# Editing a minibinder against the Hahella chaperone Tir

The starting design was a 78-residue minibinder that rested mainly on its strands against the molecular chaperone Tir from Hahella. The target sequence used may be one domain of that protein.

Target: MSTTLNRLMAEFAEKYGSSNPELTQEGCFEWHVDGRPVRFFESTGNVYMDAGLRKLPEDKQDRGDCIKIALQASLANADSYADSLYIEVADDTLCLYRCVPAASLSLHEFEGVFESFMHSLECLGELTGATTSYGSRGPQAMLPYGRL

Starting design: MEVEIRPLYDEVPGYAHEVVVRQDGRTRRLRLHYLDEDDRNRPESDNPDDVMRATYDADNGKLVIRLPDGSVFEFALQ

The predicted pose of the binder on its target:
């Protein structure tokens, strides 16, 4: 059960003296940053971080504008890390995830990737109007490590 | 400006495409991923119409993104 993510979470908690996030049965960790749940898991040799940006508007024009803004901004800022933008259909939520190779991933590198990911979330959230809700991604819309 | 759209089927779960834009020594990358409740276990369909799709219209300098619900978005690349 020695995985890269388990090691990183332990090192993070030790370095910052914080409560360890709980490893779920699904092998996921959840961390709340400024009210936004961010989920971490490891699969197929990669460490993933995943978060909801906002629930999409029901109005077709507003929805289209929101998606267009997110795509345009993601492309404009995609120099360092490839973000994956997706729509979680079950709860109609615009989401972002990122992955990095797990092999030899240090805490320092992980922190840098995570900080960059949180910056992307903040920027995209502001541009898309995510002021009050990050979307309840619904029971089946949650990645396997989210709270239901 | 060079624009490449490549599939990521072997690199990430599900149907995903990477849009790569190379301009003036700068490389920009965006991954486009179709994700439904089955994506956590990879969609079983190989039908391209079931995924978010990107194409580049070089004559007009536009990136075109199509969603599975039929929505189409066009972006002028800068």
């Amino acid at each position: 059960m020695s995985t890269t993510l388990n090691r990183l979470m332990a090192e993070f908690a030790e370095k910052y003296g914080s409560s360890n996030p709980e490893l779920t049965q699904e092998g996921c960790f959840e961390w709340h940053v400024d009210g936004r749940p961010v989920r971490f898991f490891e699969s197929t040799g990669n460490v993933y971080m995943d978060a909801g940006l906002r629930k999409l508007p029901e109005d077709k024009q507003d929805r289209g504008d929101c998606i267009k803004i997110a795509l345009q901004a993601s492309l404009a800022n995609a120099d360092s890390y490839a973000d994956s933008l997706y729509i979680e259909v079950a709860d109609d939520t615009l989401c972002l995830y990122r992955c990095v190779p797990a092999a030899s991933l240090s805490l320092h590198e992980f922190e840098g990737v995570f900080e960059s990911f949180m910056h992307s979330l903040e920027c995209l959230g502001e541009l898309t109007g995510a002021t009050t809700s990050y979307g309840s991604r619904g029971p089946q819309a949650m990645l396997p490590y989210g709270r239901l | 400006m060079e624009v490449e759209i490549r599939p990521l089927y072997d690199e990430v779960p599900g149907y995903a495409h990477e849009v790569v834009v190379r301009q003036d020594g700068r490389t920009r990358r965006l991954r486009l991923h179709y994700l439904d409740e089955d994506d956590r276990n990879r969609p079983e369909s190989d039908n391209p119409d079931d995924v978010m799709r990107a194409t580049y219209d070089a004559d007009n300098g536009k990136l075109v993104i199509r969603l599975p619900d039929g929505s189409v978005f066009e972006f002028a690349l800068q």

Binder strand 3 supplied much of the interface. Its R26 hydrogen-bonded to the backbone of target A76, R28 lay against target L75, and L30 against target S74 and L75. Further along, R31 met target A82 and S84, H33 met target Y97, and L35 met target Y86. Binder I65, F73 and F75, from strands 5 and 6, covered a helical face formed by target G64, I67, K68, L71 and Q72. In binder helix 1, R40 made a salt bridge with target E88.

Nothing here was measured: all structures and outcomes came from a model that predicts structure. Every edit was made in the binder, on the best design so far, called the incumbent.

## Step 1: R40V/L67E

R40V in helix 1 and L67E in strand 5 were together predicted to diminish binding. R40 had paired with target E88, while L67 had grazed target I67 and I87. The variant could not be placed reliably. Losing a salt bridge and putting a charge beside hydrophobic residues were both plausible costs, but neither was tested alone.

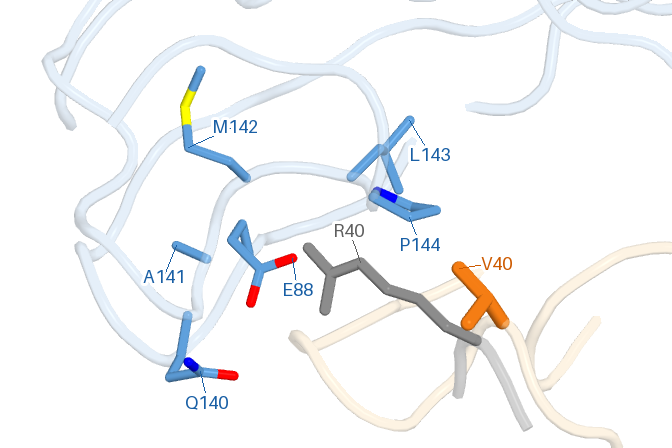
R40V laid onto the earlier pose, with the old side chain gray, the new one orange, and target E88, Q140, A141, M142, L143 and P144 blue. Here and below, any dashes link polar atoms that lie close in one sampled model; the discussion ignores those that don't recur across predictions.

## Step 2: R26I/L32Q

With R26I/L32Q, both in strand 3, the design was less likely to bind, by the model. No dependable pose emerged. Isoleucine could not reproduce an arginine side-chain hydrogen bond to target A76, and glutamine put a polar group where L32 had lightly touched target L71 and L85. Either could have been responsible.

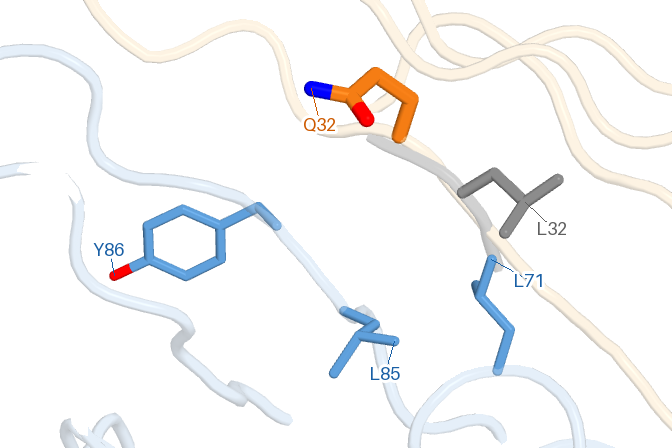
L32Q laid onto the earlier pose, near target L71, L85 and Y86.

## Step 3: M52P

The loop edit M52P was expected to hurt binding. M52 had made no consistent contact with the target, yet the variant's placement became uncertain. The contacts did not explain this, though methionine may have supported the binder's own structure.

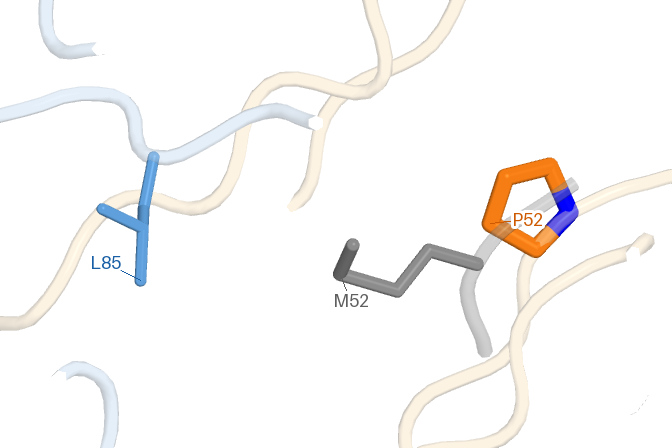
M52P superimposed on the earlier pose, with target L85.

## Step 4: L63D

L63D, in strand 5, was predicted to make the design bind more weakly. The leucine had only brushed target L75, and the aspartate variant found no convincing pose. Aspartate is charged and generally suits strands poorly, so it may have disturbed the sheet presented to the target.

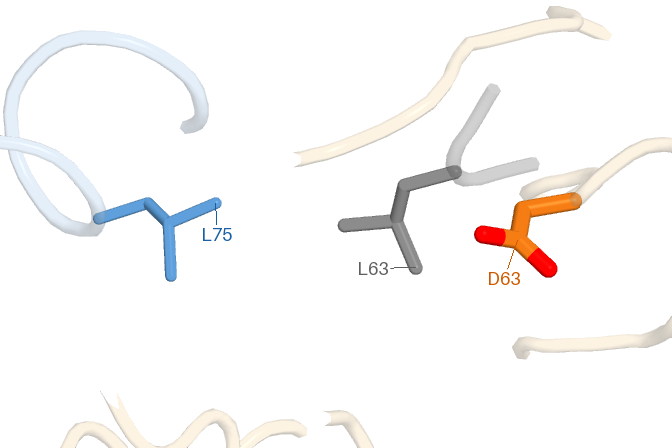
L63D laid onto the earlier pose, beside target L75.

## Step 5: E18R

Reversing a charge in strand 2 with E18R was predicted to diminish binding. E18 had no lasting target contact, and the model could not settle the variant on the target. Any cause was probably indirect, perhaps a changed balance of charges on the binder's sheet.

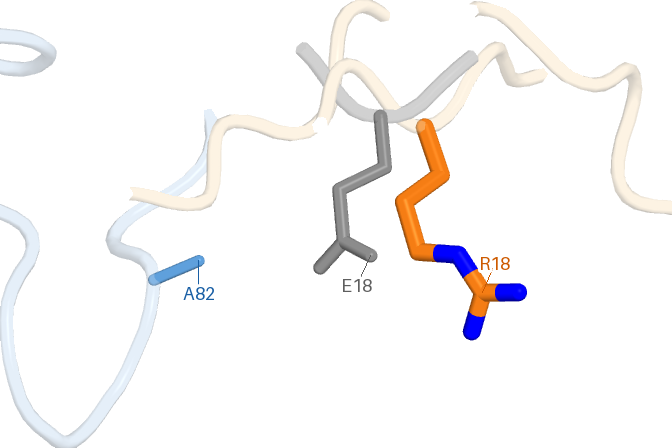
E18R, shown with target A82.

## Step 6: M52R

M52R left the design less likely to bind, by the model. As with proline, replacing this loop residue left no trustworthy pose, although it had held no steady contact. That such different replacements fared alike suggested that the methionine itself mattered. The starting design remained the incumbent.

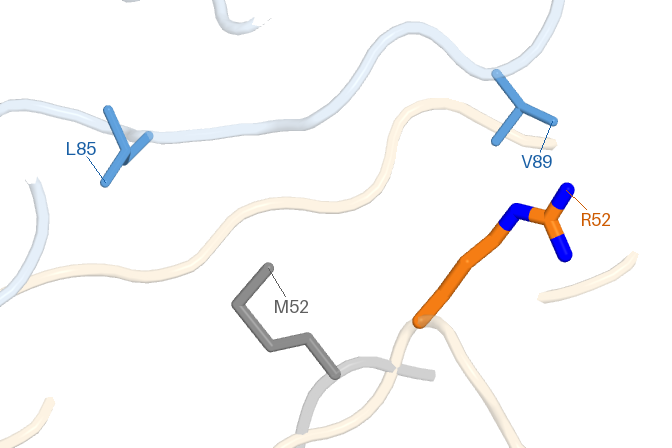
M52R superimposed on the earlier pose, with target L85 and V89.

## Step 7: P13Y

P13Y, in strand 2, was predicted to boost binding greatly. Proline had only skimmed target Y48, whereas tyrosine nestled against target F41, Y48, Y86 and Y97 and hydrogen-bonded to target D50. It appeared to suit both features of this patch, offering a ring to the aromatic cluster and a hydroxyl to the acid.

The pose also shifted. Binder D10 gained packing and a hydrogen bond with target Y48, and binder V12 reached target F41. Binder L30 left target S74 and L75, and binder I65 left target L71. P13Y was carried forward.

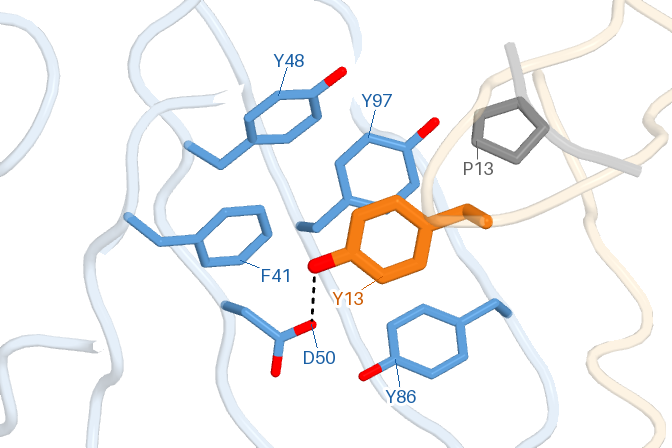
P13Y among target F41, Y48, D50, Y86 and Y97, with the old binder laid onto the new pose.

## Step 8: D69A

On the new incumbent, the loop edit D69A was expected to hurt. D69 had formed a salt bridge with target R63, and alanine kept no regular contact. Binder L30 regained target S74 and binder R31 added a backbone hydrogen bond with target D83, but these apparently did not make up for the charge pair.

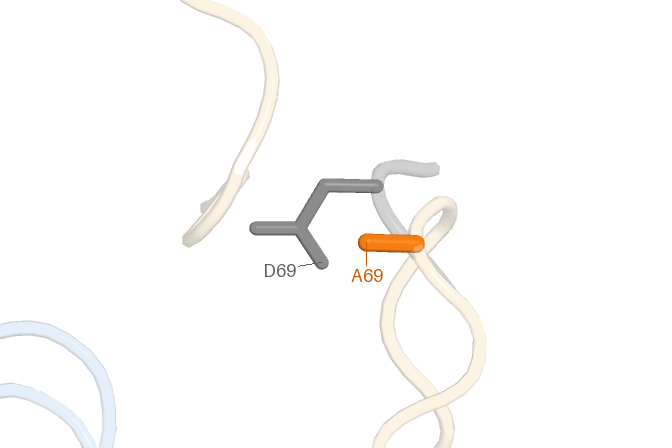
D69A, with the old binder laid onto the new pose and no target residue close enough to draw.

## Step 9: R28F

The strand 3 variant R28F was predicted to bind more weakly. Arginine had rested against target L75 and A78, while phenylalanine kept only A78. A long, flexible side chain may have followed this surface better than a rigid ring, despite the ring's greater hydrophobicity.

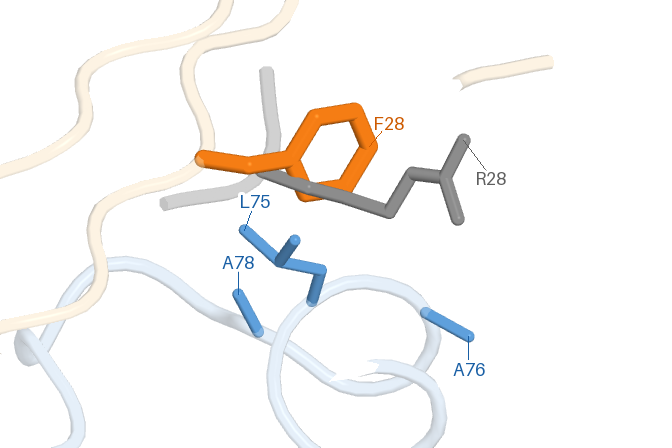
R28F beside target L75, A76 and A78.

## Step 10: D69Y

D69Y was predicted to diminish binding. The loop's salt bridge with target R63 gave way to a glancing contact with target K60, and the pose moved. Binder R29 gained a backbone hydrogen bond with target D79, and binder L30 traded target L71 for S74 and L75. Binder R28 and L32 lost target L75 and L85, respectively. Taken with D69A, this pointed to the negative charge as the useful feature.

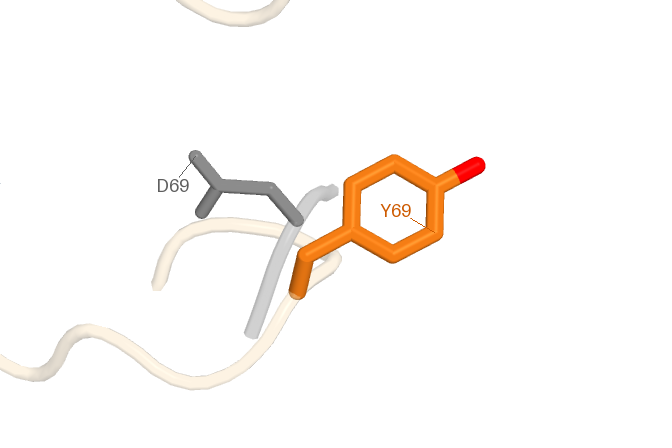
D69Y, with the old binder laid onto the new pose and no target residue within drawing range.

## Step 11: R28E

By the model, R28E made the design less likely to bind. Arginine's packing against target L75 and A78 dwindled to faint contacts along target L75 through A78, although binder L30 picked up L75. Both replacements at this strand 3 position loosened its hold on L75, suggesting that arginine's reach was useful.

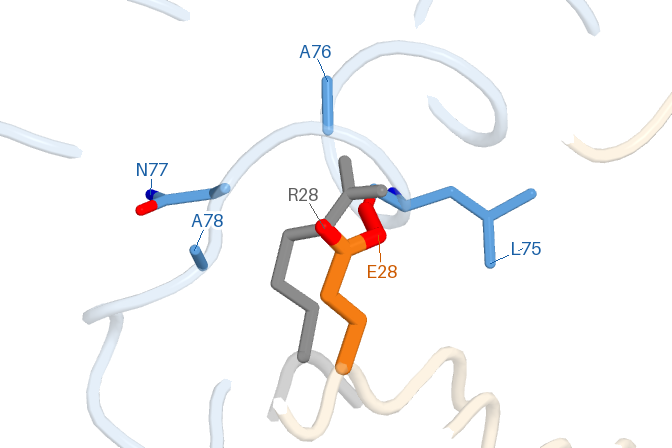
R28E alongside target L75, A76, N77 and A78.

## Step 12: E11P/D39V

The combination of E11P in a loop and D39V in helix 1 was expected to help. Proline lay against target T44 as glutamate had, and neither residue at binder position 39 steadily touched the target. Binder R40 recovered the salt bridge with target E88 seen in the starting design.

Proline may have stiffened the loop leading to binder Y13, or removing the neighboring acid may have freed R40. The edits were not separated, and both entered the incumbent.

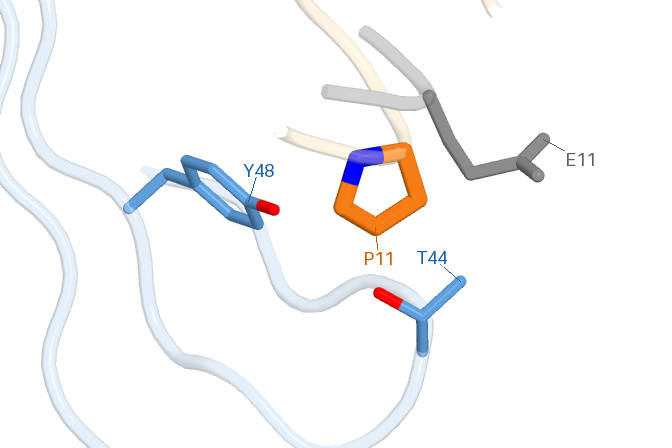
E11P next to target T44 and Y48.

## Step 13: S71E

S71E, in strand 6, was predicted to diminish binding sharply. Serine had grazed target R63, but glutamate formed no salt bridge there and merely brushed target G64. The pose shifted: binder D10, R28 and L30 lost their packing with target Y97, L75 and L71, respectively. Binder R29 gained target D79 and A82, and L30 gained target S74. The larger, charged side chain may have fitted poorly beside the target helix.

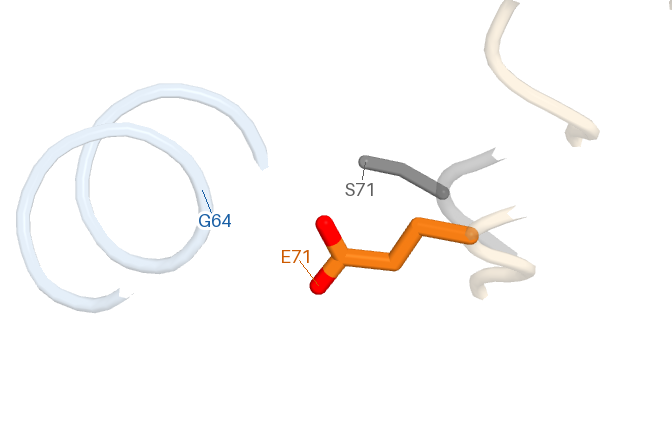
S71E near target G64, with the old binder laid onto the new pose.

## Step 14: A16T

With A16T in strand 2, the design was predicted to bind more tightly. Neither residue made a persistent target contact, and binder L32 lost its packing against target Y86, so the contacts offered no explanation. Threonine's preference for strands may have steadied the sheet bearing Y13. The edit was kept.

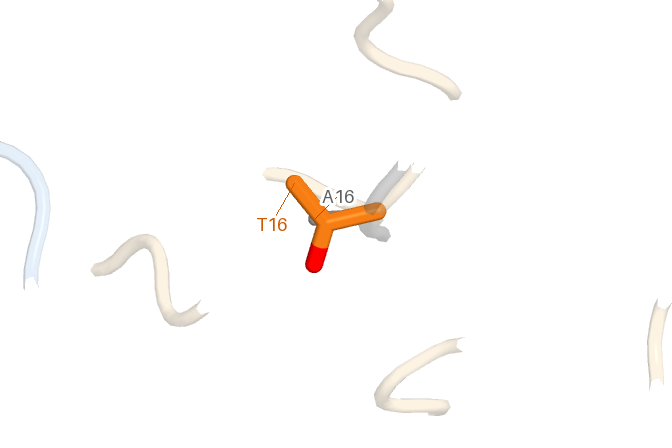
A16T, with no target residue near enough to show.

## Step 15: E74S

E74S, in strand 6, left predicted binding about the same. This position hydrogen-bonded to target K68 through its backbone, and serine preserved that bond, which probably explained the tolerance. Binder I65 regained target L71 without evident benefit. The incumbent kept E74.

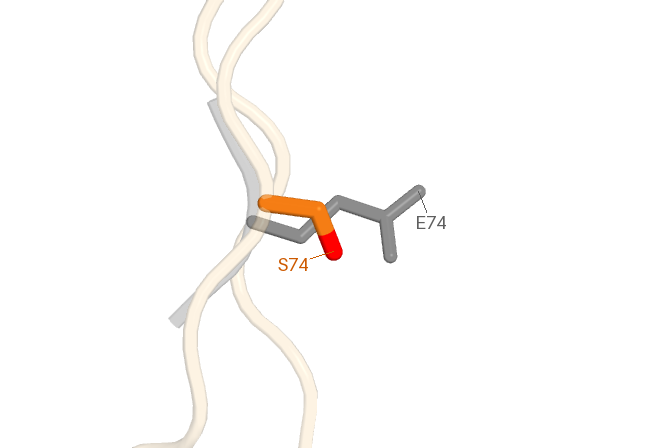
E74S, with no target residue close enough to appear.

## Step 16: Y34V

Y34V, in strand 3, was expected neither to help nor to hurt appreciably. Tyrosine had lain against target I87 and V89, which valine scarcely reached, and binder H33 lost its packing with target Y86. The ring therefore seemed dispensable, perhaps because valine also suits a strand. The edit was not adopted.

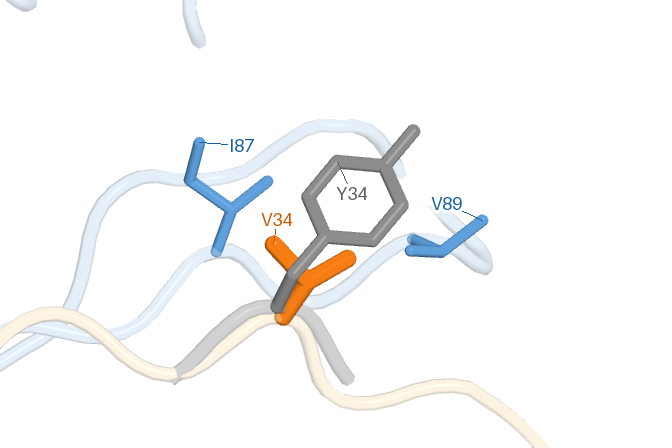
Y34V facing target I87 and V89.

## Step 17: D10H/D36F

D10H in strand 1, combined with D36F in a loop, gave a design predicted to bind more weakly. Histidine still lay against target Y48 and Y97 but lacked aspartate's hydrogen bond to Y48. Phenylalanine met target V89, as D36 had.

Elsewhere, binder R40 lost its salt bridge with target E88 and binder E74 its backbone bond to target K68, while binder L32 regained target Y86. The lost polar contacts were a plausible cause, but neither edit could be singled out. Both were dropped.

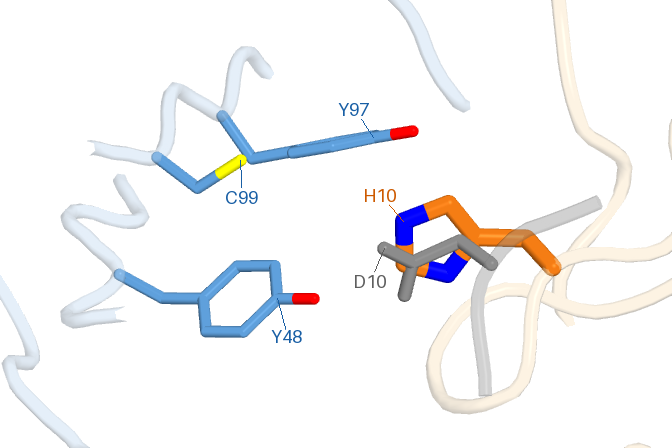
D10H with target Y48, Y97 and C99.

## Step 18: L35I

The strand 3 variant L35I was about as likely to bind as the incumbent, by the model. Isoleucine preserved both the packing against target Y86 and the backbone hydrogen bonds with target I87 and V89. Either hydrophobic side chain seemed adequate, and the incumbent retained leucine.

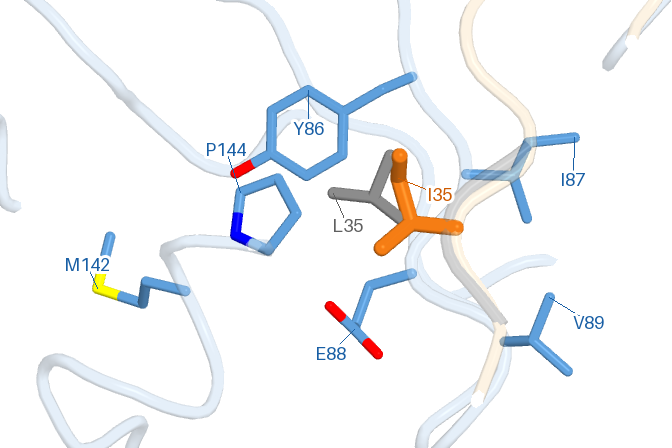
L35I amid target Y86, I87, E88, V89, M142 and P144.

## The resulting design

The best design was the incumbent from step 14, carrying E11P/P13Y/A16T/D39V. It was predicted to bind far more tightly than the starting design, and its interface was modelled with confidence.

Final design: MEVEIRPLYDPVYGYTHEVVVRQDGRTRRLRLHYLDEDVRNRPESDNPDDVMRATYDADNGKLVIRLPDGSVFEFALQ

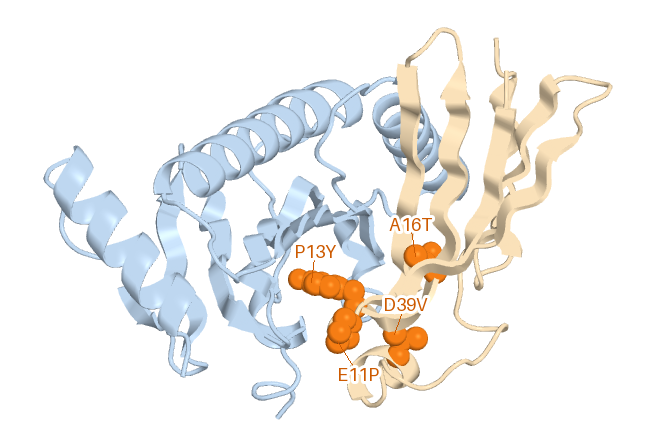
The whole final complex, with the target pale blue, the binder pale orange and the side chains of E11P/P13Y/A16T/D39V as orange spheres.

## What the predictions favored for this target

The clearest preference was for tyrosine at binder position 13, with its ring against target F41, Y48, Y86 and Y97 and a hydrogen bond to target D50. Binder D10, P11 and V12 extended this patch, with D10 adding a hydrogen bond to target Y48.

At the center, binder R31, H33 and L35 paired backbone to backbone with target L85, I87 and V89. This stretch tolerated valine at binder position 34 and isoleucine at 35, both good strand formers. Hydrophobic binder residues L30, L32, L67, F73 and F75 covered the helical face around target I67, L71 and L75. Around the edges, the predictions favored an acid at binder 69 for target R63, arginine at binder 28 along target L75 and, on less direct evidence, arginine at binder 40 for target E88. Away from the interface, they preferred threonine to alanine at binder 16.

The predictions argued most strongly against glutamate in place of the small binder S71. They also disfavored the replacements tried for binder R28 and D69, and polar or charged residues in place of binder L32, L63 and L67, although only L63 was tested alone. Binder E18 and M52 were best left as they were, showing that a residue with no steady target contact was not necessarily free to change.